Designing a nanobody against a glutathione-dependent peroxiredoxin

The chemical problem at this site was to cover exposed aromatic and aliphatic side chains while accommodating the charged groups around them. The surface, made of helix, strand and loop, belonged to a glutathione-dependent peroxiredoxin from Alphaproteobacteria. All structures and binding outcomes here were computed, not measured.

Target sequence: MKYTVGDEFPDVTFNWMDDNFEVQKADSRELFNNKKIILIGMPGAFSPTCSMMHLPSFIKSVKEFERLKIDEIFCVLVNDVYVAKVWGETTGANKAGIRIITDPLSILAETLDFEFTVKGTGLLRRLQRFTAVINNKKIEKLYFEKERGVCDMTSAQTVLKDLA

Starting nanobody: QVQLQESGGGLVQPGGSLRLSCAASGSNSGLFIVGWYRQVPGKERELVATIMLLGVKVFADSARGRFTISRGNAKNTVYLQMNNLKPEDTAVYYCWSLGPWSGGKKTWGQGTQVTVSS

Computed backbone of the complex, before any changes:
């Protein structure tokens, strides 16, 4: 990871499909400005750890984070907007108010130096798992795992303990 | 380019039912994401129901529990079954589709009128 606590989060453009099925585009500067947010990054939609552990832990905890004055929770991955939209609906993230945004050119993954590829399974230019608390574009807390396929330090439970 | 044709609208009493159909035609007539909007004159279009590939469905709160959306036996048709209709359901209902190659732009049908009144 090229970035650490105290750094300003890099300027990166995201795409997503909104609740009206319209494709939207915005920079991290616009999305995170004057807000305290959580950004969860992960290898991709429909993968086991992302679908069963990381994202669900935040879905279950949305109200707790709201009480802790988190303005919004974003989930970022490198899939296209169509894959992300379907995944957000099937996991319940969209209904919970978690905005799934995409980095389809792997620009954020490259900028963070947190990219990986596994050619044998077709996982190309994927974002490694992290959770960040970002306040007005400044990184206040940063969590990542020792190994791929693990969700422990990045889970909502870990973040809730630190914020409580 | 997909062309969409709605049918099944009409006049119905409160508590009644209607089934709207959306038929796609054209060489690229496979339906990826398909939905229904409705428009009351002077208001913006309101999303009613959407069906995605593999049967994932999304409903507006006003439609949940009363409306269902399904794909027909013909692979290019989508149905909106509307039950327990209320006067506030009166609108022009538009079918729309969204394909992965459209750059995010929806294709719209011409609309079908639904009127719920005694």

Residues were numbered sequentially along each chain, not by an antibody scheme. Each trial mutated the best nanobody so far, called the template, and was compared with it.

1. T50L/V56L changed two CDR2 residues: Thr50, which lay against target Phe21, and Val56, which touched target Thr90. The pair was predicted to weaken binding greatly. No reliable bound arrangement emerged. Larger side chains may have crowded the interface, but neither mutation was tested alone.

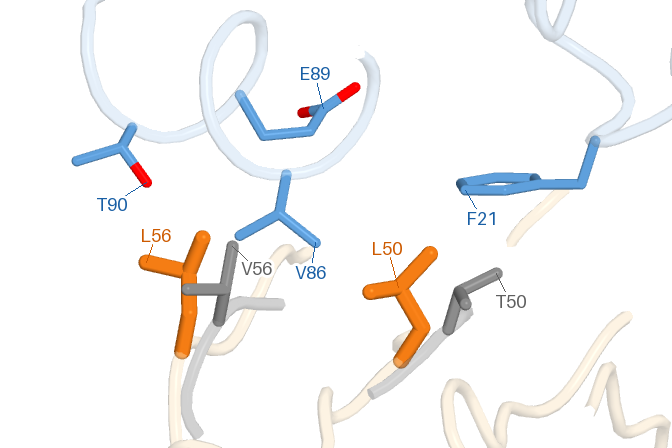
T50L/V56L is shown near target Phe21, Val86, Glu89 and Thr90, with old side chains gray, new ones orange and target residues blue. Dashes in these pictures mark polar contacts in a single prediction; the text goes by what most predictions agree on, which may be fewer bonds.

2. M52Q/K106V replaced CDR2 Met52, which contacted target Phe21, Val86 and Glu89, and CDR3 Lys106. The lysine rested on target Phe21, hydrogen-bonded to the Asn20 and Phe21 backbone, and formed a salt bridge with Glu22. Modelled binding got much worse, and the placement became uncertain. Valine could not supply the lysine's polar bonds, and glutamine probably suited the nonpolar patch less well than methionine.

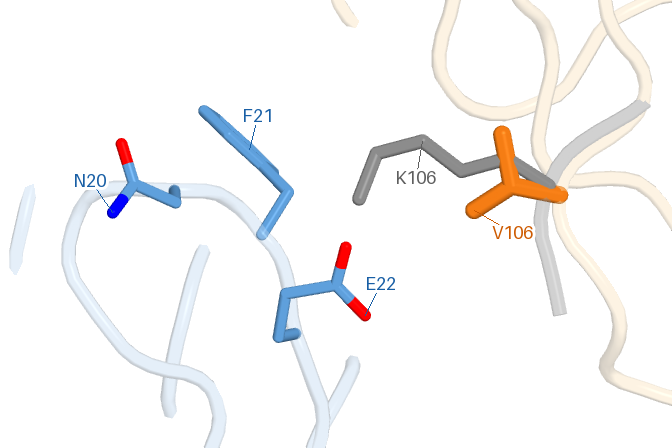
K106V is overlaid on the template's pose beside target Asn20, Phe21 and Glu22.

3. G104H added a side chain in CDR3 where glycine only grazed target Glu22, Val23 and Tyr82. The variant was expected to bind more tightly and became the template. His104 packed against target Val23 and Tyr82 and hydrogen-bonded to the latter, while binder Val58 gained contact with Phe21. The imidazole apparently filled unused space with a ring that could both pack and make a polar bond.

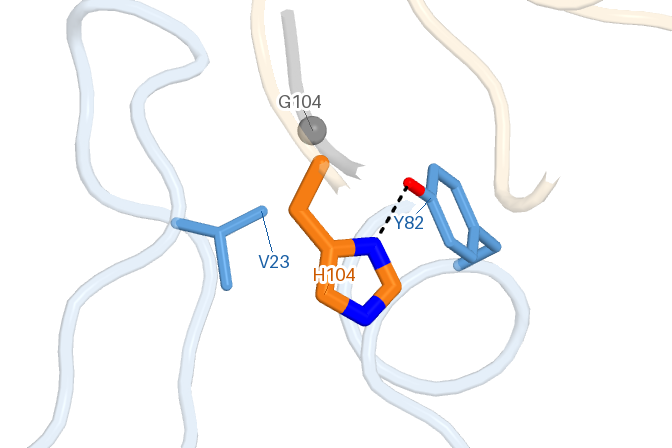
G104H is shown with target Val23 and Tyr82.

4. V58G/W96Y/P100I altered CDR2 Val58, which touched target Phe21 and Glu89, along with CDR3 Trp96 on Phe21 and Pro100 on Tyr82. This binder was predicted to bind far more weakly than the template. It could not be placed reliably. Less cover for Phe21 and a looser CDR3 were both plausible causes.

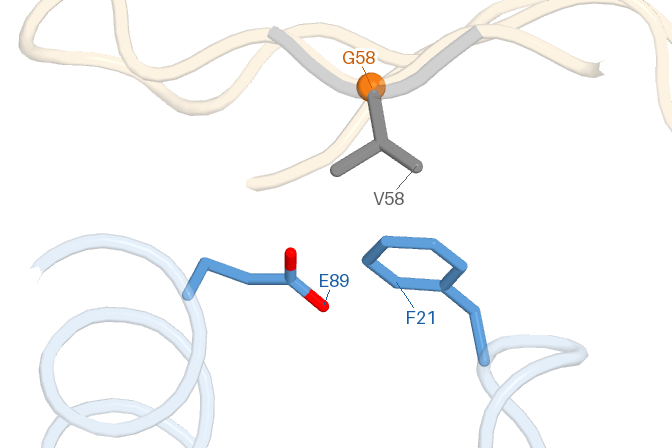
V58G is overlaid on the template's pose near target Phe21 and Glu89.

5. M52R/W96Y changed two residues in contact with target Phe21, of which Met52 also reached Val86 and Glu89. The computed binding call was a large loss, with no dependable complex. Arginine might have paired with Glu89, but it also brought charge to a largely nonpolar patch, and tyrosine offered less ring surface than tryptophan.

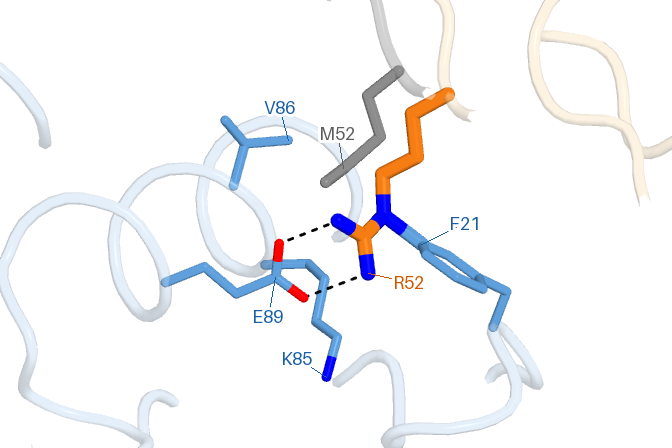
M52R is shown with target Phe21, Lys85, Val86 and Glu89.

6. P100W/H104F/K106F put aromatic hydrophobes into CDR3. Pro100 and His104 had met target Tyr82, with His104 also on Val23, and Lys106 had held the stretch from Asn20 to Glu22. Predicted engagement of the target waned sharply, leaving the geometry unresolved. Phenylalanine could reproduce neither the histidine's hydrogen bond nor the lysine's salt bridge, and the added bulk probably did not compensate.

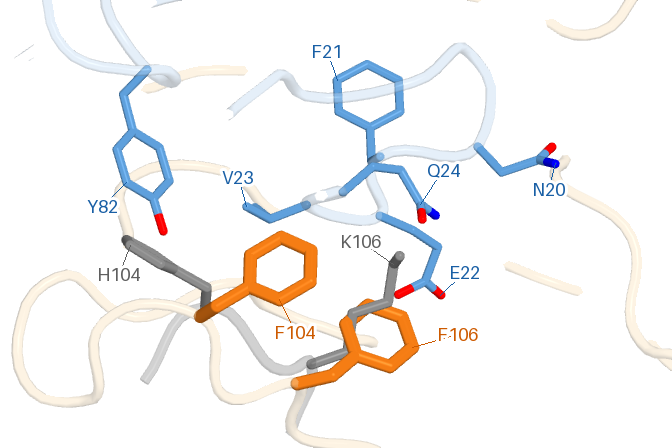
H104F and K106F are overlaid on the template's pose with target Asn20, Phe21, Glu22, Val23, Gln24 and Tyr82.

7. F32Y/T50A added a hydroxyl to CDR1 Phe32, which lay on target Tyr82, and trimmed Thr50 beside target Phe21. Together they strengthened predicted binding and were carried forward. Tyr32 and Ala50 kept the same partners, so the contacts did not explain the gain. Alanine may have left Phe21 more room, but the credit could not be divided.

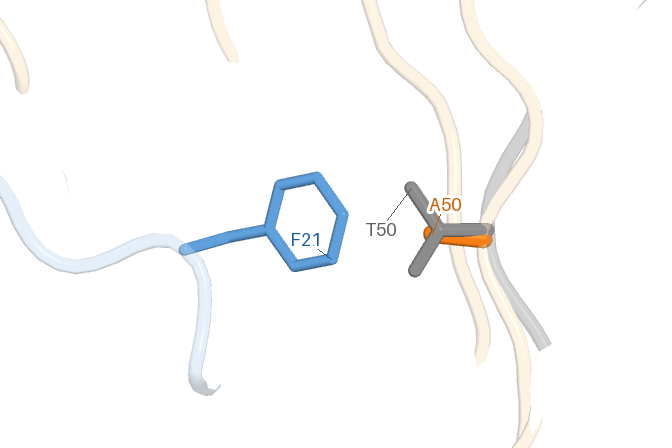
T50A is shown beside target Phe21.

8. Y32W/M52A/G99N changed Tyr32 on target Tyr82, Met52 on target Phe21, Val86 and Glu89, and CDR3 Gly99, whose backbone hydrogen-bonded to Tyr82. Modelled binding got far worse. Trp32 still packed on Tyr82, but Asn99 lost the hydrogen bond, Ala52 only brushed Val86, and binder Val56 left Thr90. Alanine was probably too short to span the methionine's patch.

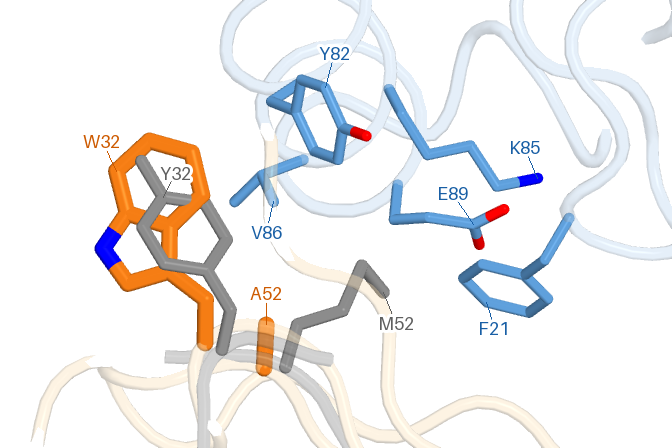
Y32W and M52A are shown with target Phe21, Tyr82, Lys85, Val86 and Glu89.

9. A50T/V58H/H104G reverted Ala50, on target Phe21, and His104, on target Val23 and Tyr82, while replacing Val58 next to Phe21 and Glu89. The variant was expected to bind much more weakly. No trustworthy pose was found. Giving up the His104 contacts probably contributed, though the other mutations could also have mattered.

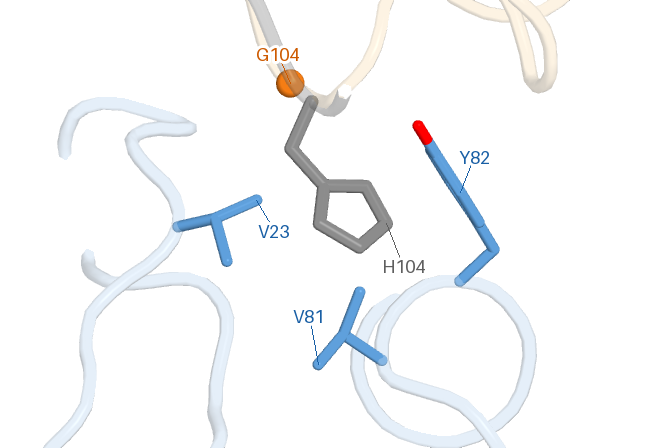
H104G is shown with target Val23, Val81 and Tyr82.

10. W96L/L98M/K106P changed three CDR3 residues that touched target Phe21. Leu98 also reached Met17 and Tyr82, and Lys106 bonded to Asn20, Phe21 and Glu22. This binder fell far below the template in predicted binding and had no well-defined placement. Losing both the indole and the lysine's charge likely stripped away important support, and proline may have distorted the loop.

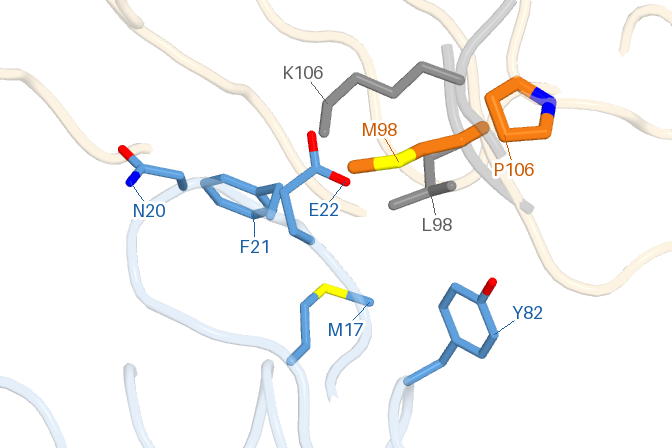
L98M and K106P are overlaid on the template's pose with target Met17, Asn20, Phe21, Glu22 and Tyr82.

11. I33V/L98A/P100F shortened CDR1 Ile33 and CDR3 Leu98, both on target Met17, Phe21 and Tyr82, and replaced Pro100 on Tyr82. The computed call was a loss. Val33 kept only Phe21, Ala98 made no lasting contact, and Phe100 stayed on Tyr82. Binder Tyr32 gained Met17, Val86 and a hydrogen bond to the Tyr82 backbone, but Lys106 lost its backbone bonds and packing. The interface seemed to shift without making up for the missing aliphatic bulk.

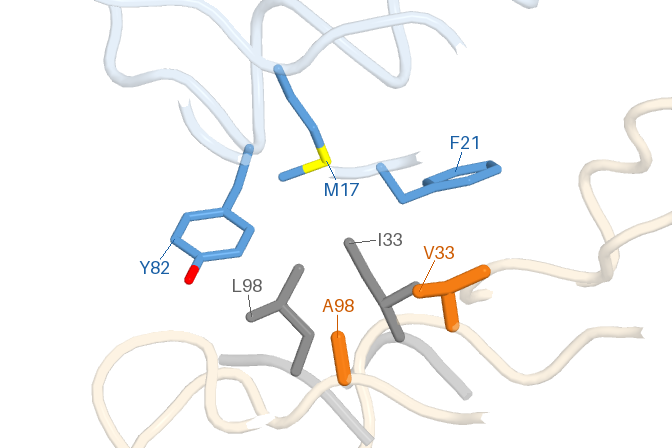
I33V and L98A are shown with target Met17, Phe21 and Tyr82.

12. V56Y/G99R enlarged Val56, on target Thr90, and Gly99, whose backbone bonded to target Tyr82. Predicted engagement dropped steeply. Tyr56 packed on Glu89 and Thr90 and hydrogen-bonded to the Glu89 backbone, and binder Met52 reached Lys85. However, Arg99 scarcely met Tyr82, and binder Leu98 lost Phe21. As with asparagine in trial 8, a side chain at position 99 may have disturbed CDR3, here outweighing the new peripheral contacts.

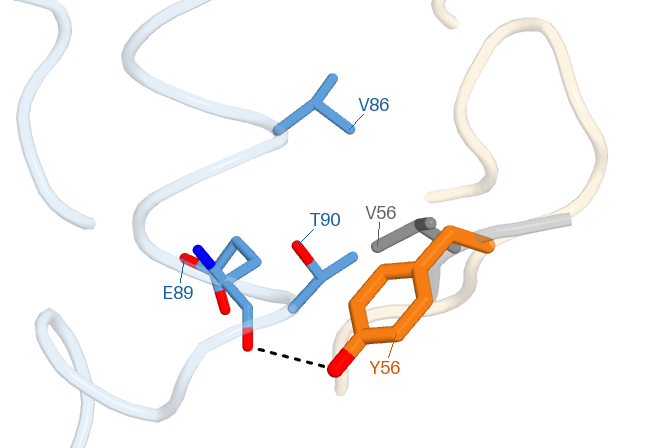
V56Y is shown with target Val86, Glu89 and Thr90.

13. I33T/L98W/P100Q replaced Ile33 and Leu98, which shared target Met17, Phe21 and Tyr82, and Pro100, which lay on Tyr82. The combination was predicted to weaken binding severely. The model settled on no convincing complex. Two polar side chains and an oversized ring probably fitted this hydrophobic cluster poorly.

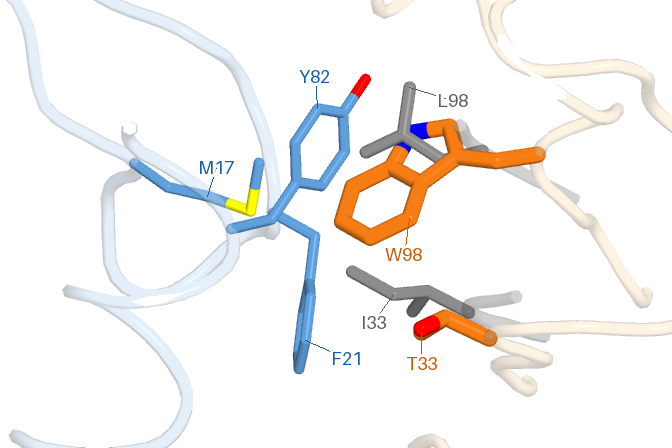
I33T and L98W are shown with target Met17, Phe21 and Tyr82.

14. A50V/L98V/P100F changed Ala50 on target Phe21, Leu98 on Met17, Phe21 and Tyr82, and Pro100 on Tyr82. Computed binding got much worse. Val50 and Phe100 kept their partners, but Val98 only skimmed Phe21 and Tyr82. Binder Leu47 lost Phe21, Met52 lost Val86, and Gly99 lost its hydrogen bond. These scattered losses suggested that the whole binder sat less snugly.

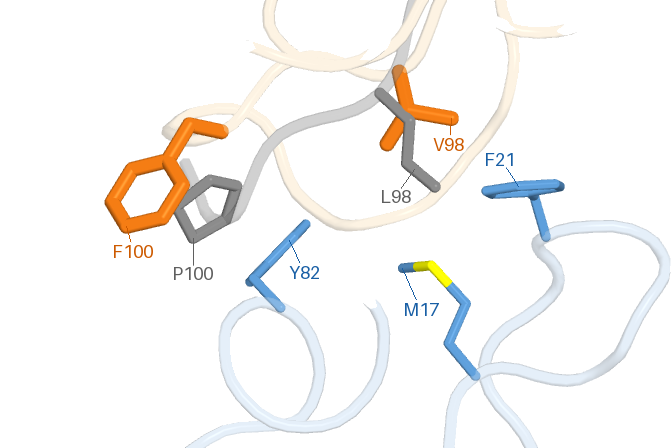
L98V and P100F are shown with target Met17, Phe21 and Tyr82.

15. A50P alone replaced the alanine resting against target Phe21. The variant was expected to bind far more weakly, and its position was uncertain. Proline lacks a backbone NH and restricts backbone angles, so it may have disrupted the strand that presented CDR2.

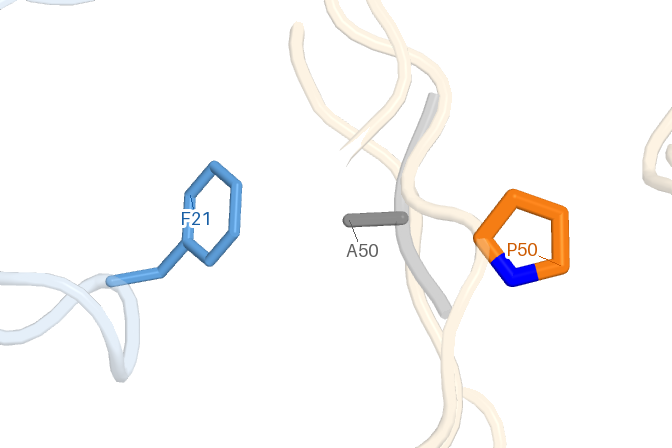
A50P is overlaid on the template's pose beside target Phe21.

16. L53P/G55D/V58K changed CDR2 Leu53 and Gly55, neither in sustained contact with the target, and Val58, which touched target Phe21 and Glu89. This binder was predicted to bind more strongly and became the template. Lys58 packed on target Asp19 and Phe21 and formed salt bridges with Asp19 and Glu89, despite the like charge of target Lys85 nearby. Pro53 only grazed Val86, and Asp55 made no persistent contact. The lysine offered the likeliest explanation, although it was not tested alone.

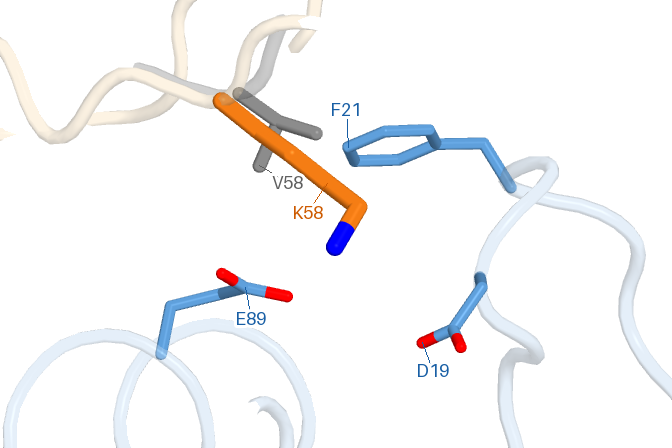
V58K is shown with target Asp19, Phe21 and Glu89.

The best design overall came from trial 16 and carried F32Y/T50A/L53P/G55D/V58K/G104H. It was predicted to bind far better than the starting nanobody, with moderate confidence in the modelled interface.

Final nanobody: QVQLQESGGGLVQPGGSLRLSCAASGSNSGLYIVGWYRQVPGKERELVAAIMPLDVKKFADSARGRFTISRGNAKNTVYLQMNNLKPEDTAVYYCWSLGPWSGHKKTWGQGTQVTVSS

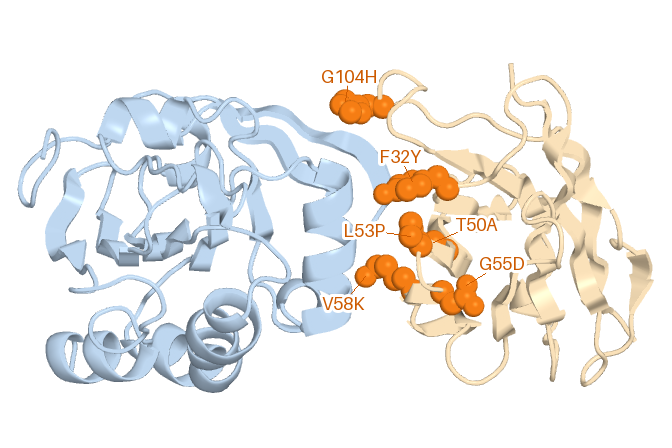
The final complex is shown with the target pale blue, the binder pale orange and side chains that differ from the start as orange spheres.

The predictions favored a close nonpolar enclosure for target Phe21, built from binder Ile33, Leu47, a small Ala50, Met52, Trp96 and Leu98, with Val56 covering target Thr90 at the edge. For target Tyr82, they favored an aromatic residue at binder position 32, Pro100, the backbone hydrogen bond of Gly99, and a His104 that both packed and hydrogen-bonded. Lysines suited the acidic rim, with binder Lys58 meeting target Asp19 and Glu89 and binder Lys106 meeting Glu22. Lys106 and framework Tyr37 also bonded to the target backbone at Asn20.

The predictions disfavored proline at binder position 50. Less certainly, because these mutations came in groups, they disfavored bulk at 50, a side chain at 99, shorter or polar residues at 33 and 52, and replacement of Trp96, Leu98, Pro100 or Lys106.